The target was an aryl-sulfate sulfotransferase from Alphaproteobacteria.

Target sequence: METAALAPVLDRRPIKRSVTIAGHATSISLEPMFWQGLQALAQEQGRSLASLVAAIDRIRGDNGLPSAIRQVLYARASERSEKRFSALSPIEPGSPPDH

Starting minibinder: NEEIDEEIMEELQELAIQIYYFIYVPRNGDGFSPSKIIKKLKRILRILKQLLKKTKDPEIRKAIREYIKVIRKLIKKIKN

Backbone model:
Amino acid sequence: METAALAPVLDRRPIKRSVTIAGHATSISLEPMFWQGLQALAQEQGRSLASLVAAIDRIRGDNGLPSAIRQVLYARASERSEKRFSALSPIEPGSPPDH
Amino acid sequence: NEEIDEEIMEELQELAIQIYYFIYVPRNGDGFSPSKIIKKLKRILRILKQLLKKTKDPEIRKAIREYIKVIRKLIKKIKN
């Protein structure tokens, strides 16, 4: 069994990190699973953690930045989970090709 | 097989983010109704039970069972 992503799902203690956004150091407190999710998403998009956080900051509107980050990560995880769940549903005979 | 177990571990990471989000949501008042949260948690529970059937790896099975336990506690807490 690998990593904090699977074992410490109950670790709810926030970790405070400084992230530079538009030249300003911004302090963000997030639970470990969300920091791991941010790092994974940034890696998937081929961008820095700071760049990803800045993008979320631009779209957050009236939401606080930690709340917006959690919402973005949840939305992504939920969409990916829905795709996998659809693939696990009753198996269609003659599985159709996708395009 | 090992390929299936790798896919299951990736799924577990996505499910963990969702479970952890719902542990946090009542703290922040993020706008999900209790019934919507329960519905989504029950969906995750079904996925976990399906994943448990697909793997023989004892460490992965242990992790899945822990997540199932967490979800059941969350559902009970939300209903109260």

All structures and binding effects here were predicted, not measured, and may be mistaken.

The first variant made the substitution E11I in the binder's helix 1, where the glutamate had hydrogen-bonded to target S81 and formed a salt bridge with R84. With this change, binding was predicted to be better, and the variant became the current lead. The isoleucine lay against target R84, F85 and L88, while binder E7 took over the salt bridge. A nonpolar side chain probably suited this largely hydrophobic patch.

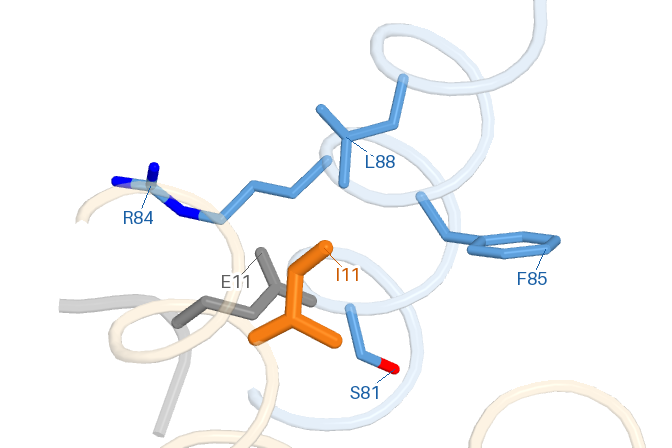
E11I with target S81, R84, F85 and L88, showing the old side chain in gray, the new one in orange and target residues in blue. The close-ups each come from a single predicted structure, whose polar contacts are dashed; some don't hold up in repeat predictions, and the text doesn't count them.

E7K+E14K+I23V altered helix 1, where E7 had paired with target R84, E14 had paired with target R80, and I23 had made no lasting contact. The current lead was expected to be by far the better binder and was kept. Both salt bridges disappeared, K14 sat close to the like-charged target R80, and V23 grazed target R12. The charge reversals were plausible causes, though neither was tested alone.

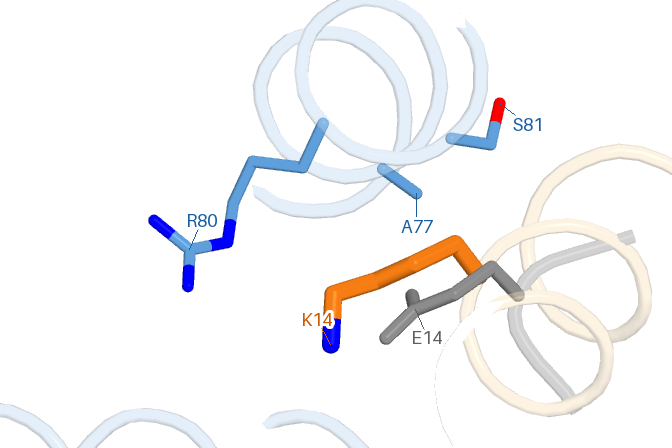
E14K with target A77, R80 and S81.

E14L+Y20A+Y67F spanned helices 1 and 3. E14 had touched target A77, R80 and S81; Y20 had met target V9, D11, E31, M33 and F34, with hydrogen bonds to the D11 and R12 backbone; and Y67 had touched target A5. The substitutions boosted predicted affinity and joined E11I in the current lead. L14 kept its neighbors without the salt bridge, A20 retained target V9 and M33, and F67 met target L6. Binder Y24 gained a hydrogen bond to target R70. A smaller residue at position 20 may have let the helix settle, but the gain could not be assigned to one change.

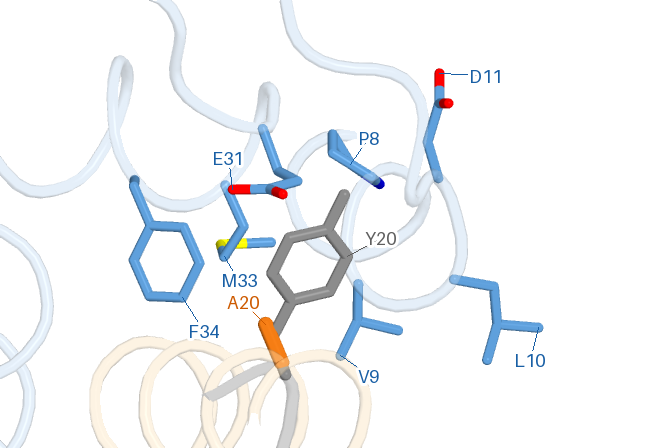
Y20A with target V9, D11, E31, M33 and F34.

Y24H+F32M+A63I replaced a helix 1 tyrosine contacting target E31 and R70, a loop phenylalanine on target Y74, and a helix 3 alanine by target T3. The prediction classed it as affinity-neutral, and it was not kept. H24 met target R12, E31 and F34 but lost the R70 hydrogen bond, M32 disengaged, and I63 added target L6. Gains and losses may have canceled.

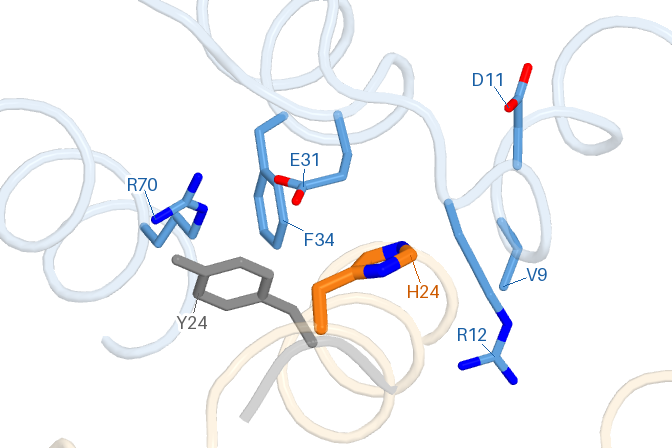
Y24H with target R12, E31, F34 and R70.

V70I enlarged a helix 3 residue resting on target L10. Modeled binding was essentially unaltered, so valine stayed. The isoleucine touched the same leucine, suggesting that its extra carbon found little more to bury.

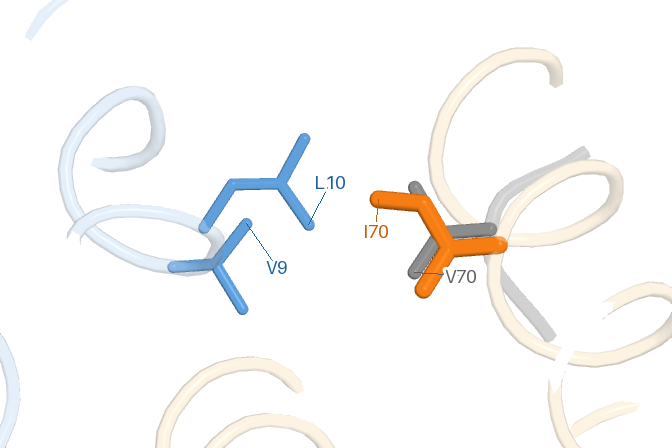
V70I with target V9 and L10.

D30G removed a binder loop side chain that had only brushed target S67. Set against the current lead, the variant was about equal in predicted binding and was dropped. The glycine had no persistent partner, and the aspartate had apparently contributed little.

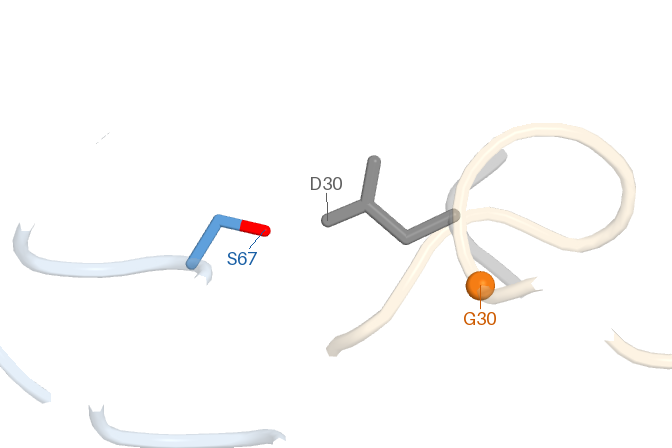
D30G with target S67.

E7I+L12N+E59S changed helix 1 residues E7, which had contacted target R84 and L88, and L12, which had covered target L6, along with helix 3's E59, at the fringe of target T3. With these substitutions, binding was predicted to be far poorer, and the variant was discarded. It could not be placed reliably on the target, so no new contacts could be read. Losing the R84 salt bridge or putting a polar amide against a leucine might have been responsible.

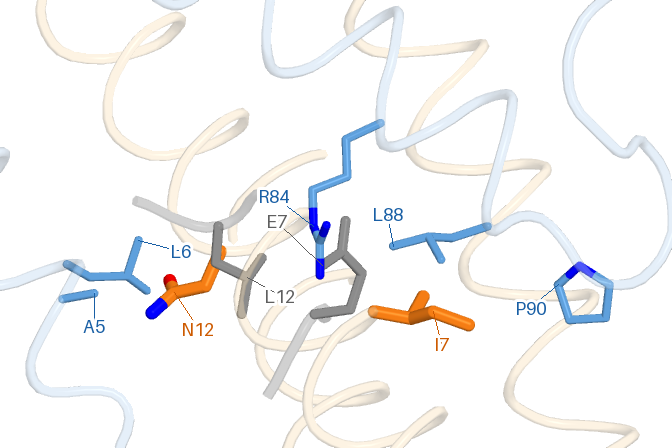
E7I+L12N with target L6, R84 and L88.

E10K reversed the charge of a helix 1 residue lying against target R84. The variant was expected to match the current lead as a binder and did not replace it. The lysine still touched the arginine despite their like charges, perhaps because both flexible tips could reach solvent.

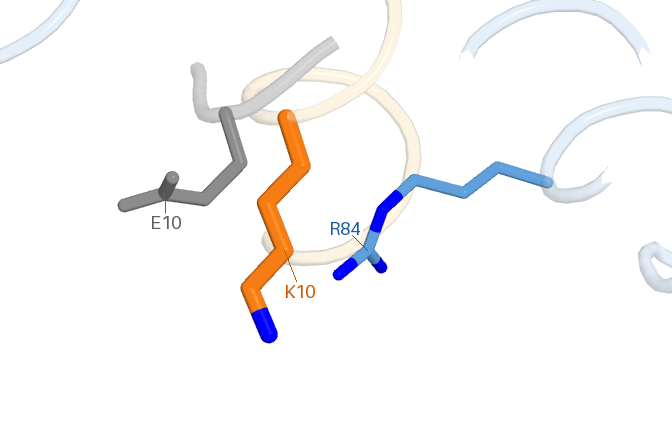
E10K with target R84.

Q18L replaced a helix 1 glutamine that had nestled among target Y74, A77 and S78, hydrogen-bonding to S81 and the A77 backbone. The substitution left predicted affinity about the same and was not adopted. Leucine preserved the packing without the hydrogen bonds, so nonpolar burial may have made up for them.

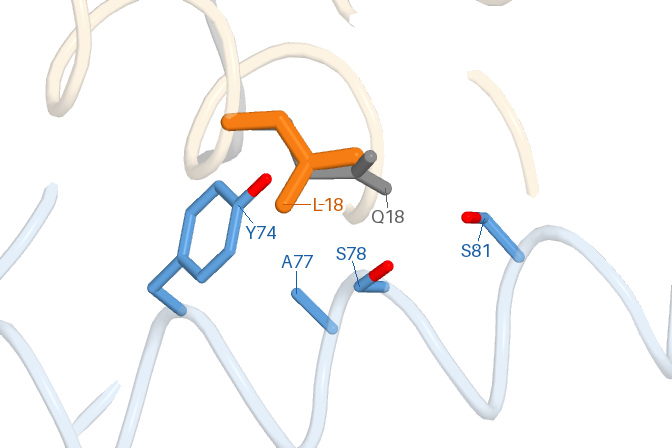
Q18L with target Y74, A77, S78 and S81.

L14K+A16I+I60N involved helices 1 and 3. L14 had lain across target A77, R80 and S81, A16 had faced target M33, and I60 had skimmed target T3. The prediction classed the set as strongly affinity-reducing, and it was rejected. No dependable bound arrangement emerged to explain why. Repulsion from target R80, crowding at binder position 16 and a loosened binder core were all possibilities.

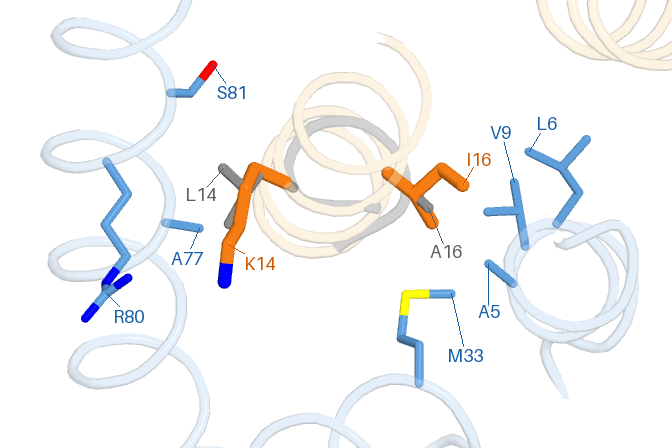
L14K+A16I with target M33, A77, R80 and S81.

L14E+R27E+Q50E put glutamates into helices 1 and 2. L14 had sat by target R80, R27 had bonded to the backbone of target R12 and paired with E31, and Q50 had touched target F85. Modeled binding showed little change, and the current lead stood. E14 restored the salt bridge to target R80, E27 lost touch with the target, and E50 stayed on target F85. The regained ion pair may have offset the lost one, or neither mattered much.

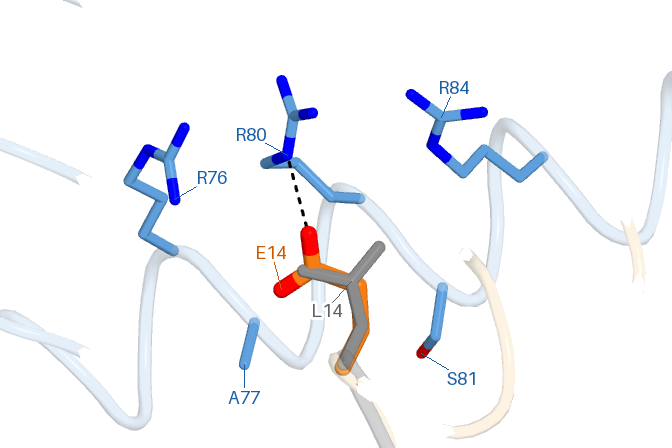
L14E with target A77, R80 and S81.

A16V+Y21L+Y24F lay within helix 1. A16 had touched target M33, Y21 had fitted among target F34, R70, Q71 and Y74, and Y24 had hydrogen-bonded to target R70. Against the current lead, predicted binding was far inferior, and the variant was set aside. V16 met target L6 instead, L21 lost target Q71, and F24 left target R70 for L10 and F34 while keeping E31. Extra bulk at position 16 or loss of the tyrosines' shape and hydroxyls may have unseated the helix, but the effects were not separated.

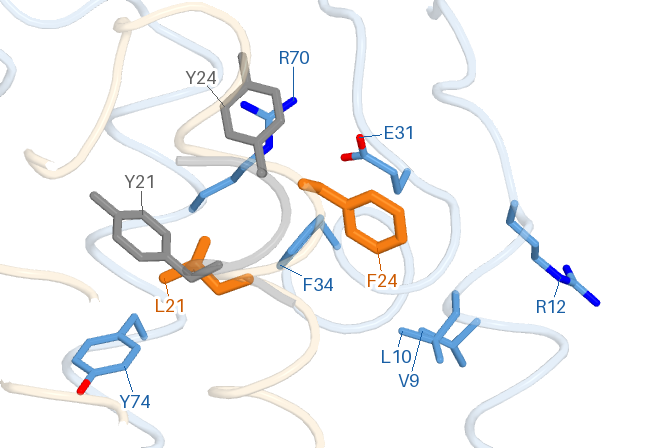
Y21L+Y24F with target L10, E31, F34, R70 and Y74.

R43Q neutralized a helix 2 residue that had formed a salt bridge with target E82. With glutamine there, binding was predicted to be comparable, and arginine was retained. Q43 made no lasting contact, so the ion pair had probably added little, as is common for exposed salt bridges.

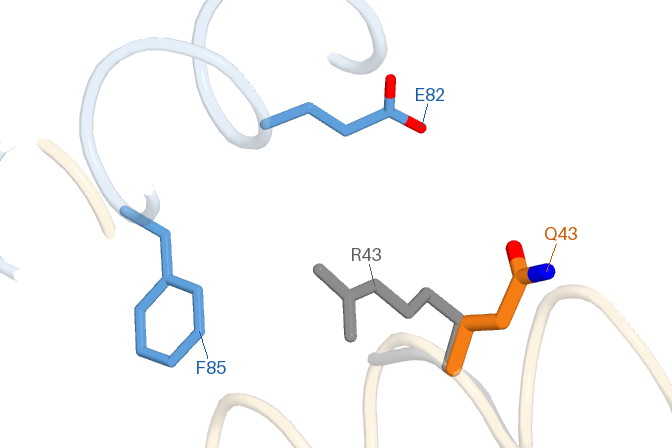
R43Q with target E82 and F85.

E7D+I11D+I23Y altered helix 1, where E7 had engaged target R84 and L88, I11 had covered target R84 and F85, and I23 had touched target R12. The current lead was expected to be the better binder and stayed. D7 scarcely reached target R84, while D11 formed a salt bridge with it and still touched F85. Y23 added target L10, and binder Q18 lost its hydrogen bond to target S81. The result fitted the earlier preference for isoleucine over an acid at position 11, though the other substitutions could have contributed.

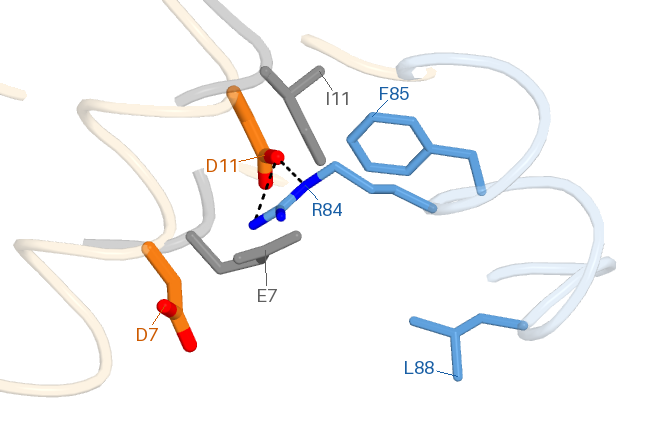
E7D+I11D with target R84, F85 and L88.

Q13P+L14D+A20S also fell in helix 1. Q13 had brushed target M1, A5, L6 and Q36, L14 had touched target A77, R80 and S81, and A20 had touched target V9 and M33. The substitutions spared predicted affinity but were not carried forward. P13 grazed target M33, D14 paired with target R80, and S20 met target M33 and F34. Serine was presumably small enough to fit, but the contacts did not explain the tolerance of proline, which usually disrupts helices.

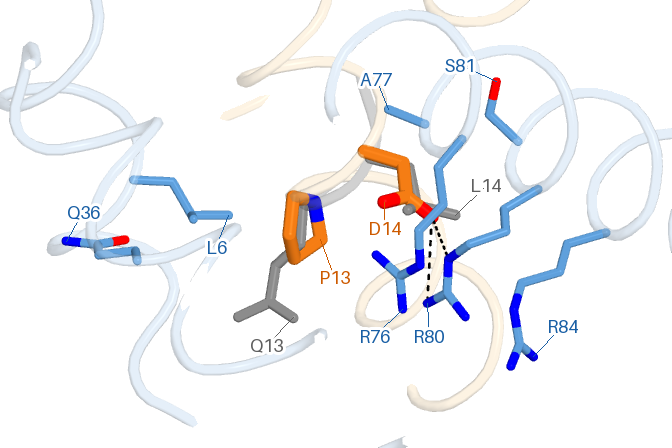
Q13P+L14D with target L6, Q36, A77, R80 and S81.

E10A shortened the helix 1 glutamate resting on target R84. It was classed as affinity-neutral in the prediction and was not kept. The alanine made only glancing contact with target M1 and R84, which, together with E10K, suggested an undemanding position.

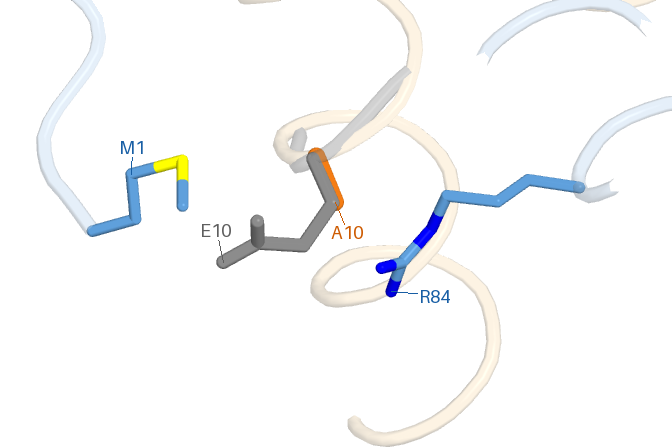
E10A with target M1 and R84.

The best design overall carried E11I+E14L+Y20A+Y67F. It was predicted to bind far better than the starting design, with a confidently modeled interface.

Final sequence: NEEIDEEIMEILQLLAIQIAYFIYVPRNGDGFSPSKIIKKLKRILRILKQLLKKTKDPEIRKAIREFIKVIRKLIKKIKN

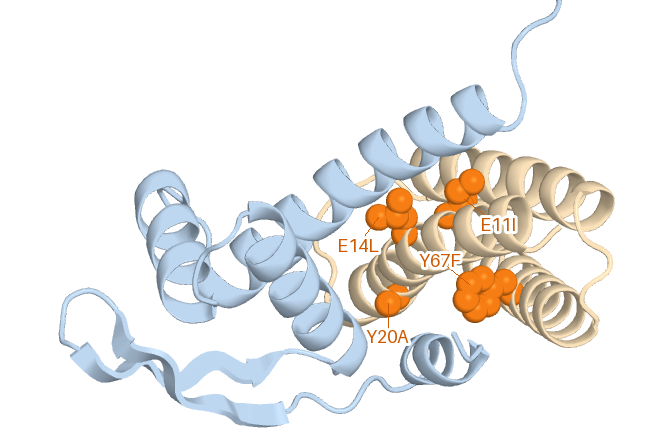
The final complex, with the target pale blue, the binder pale orange and side chains that differ from the start as orange spheres.

The predictions favored an interface carried by binder helix 1, with hydrophobic isoleucine at position 11 against target R84 and F85 as the only gain traced to a single substitution. The favored design had small residues at 16 and 20 facing target M33, I17 against target M33, L73 and A77, and tyrosines at 21 and 24 around target R70. It also kept E7 paired with target R84 and L12 on target L6. Binder position 14 accepted leucine or an acid and position 18 glutamine or leucine, while 10, 30, 43 and 70 tolerated the substitutions tried.

The predictions disfavored variants that put lysine at 14 near target R80, replaced E7, placed an acid at 11 or asparagine at 12, enlarged A16, or removed both Y21 and Y24. Apart from glutamate at 11, these features appeared only in combinations, so their individual costs remained uncertain.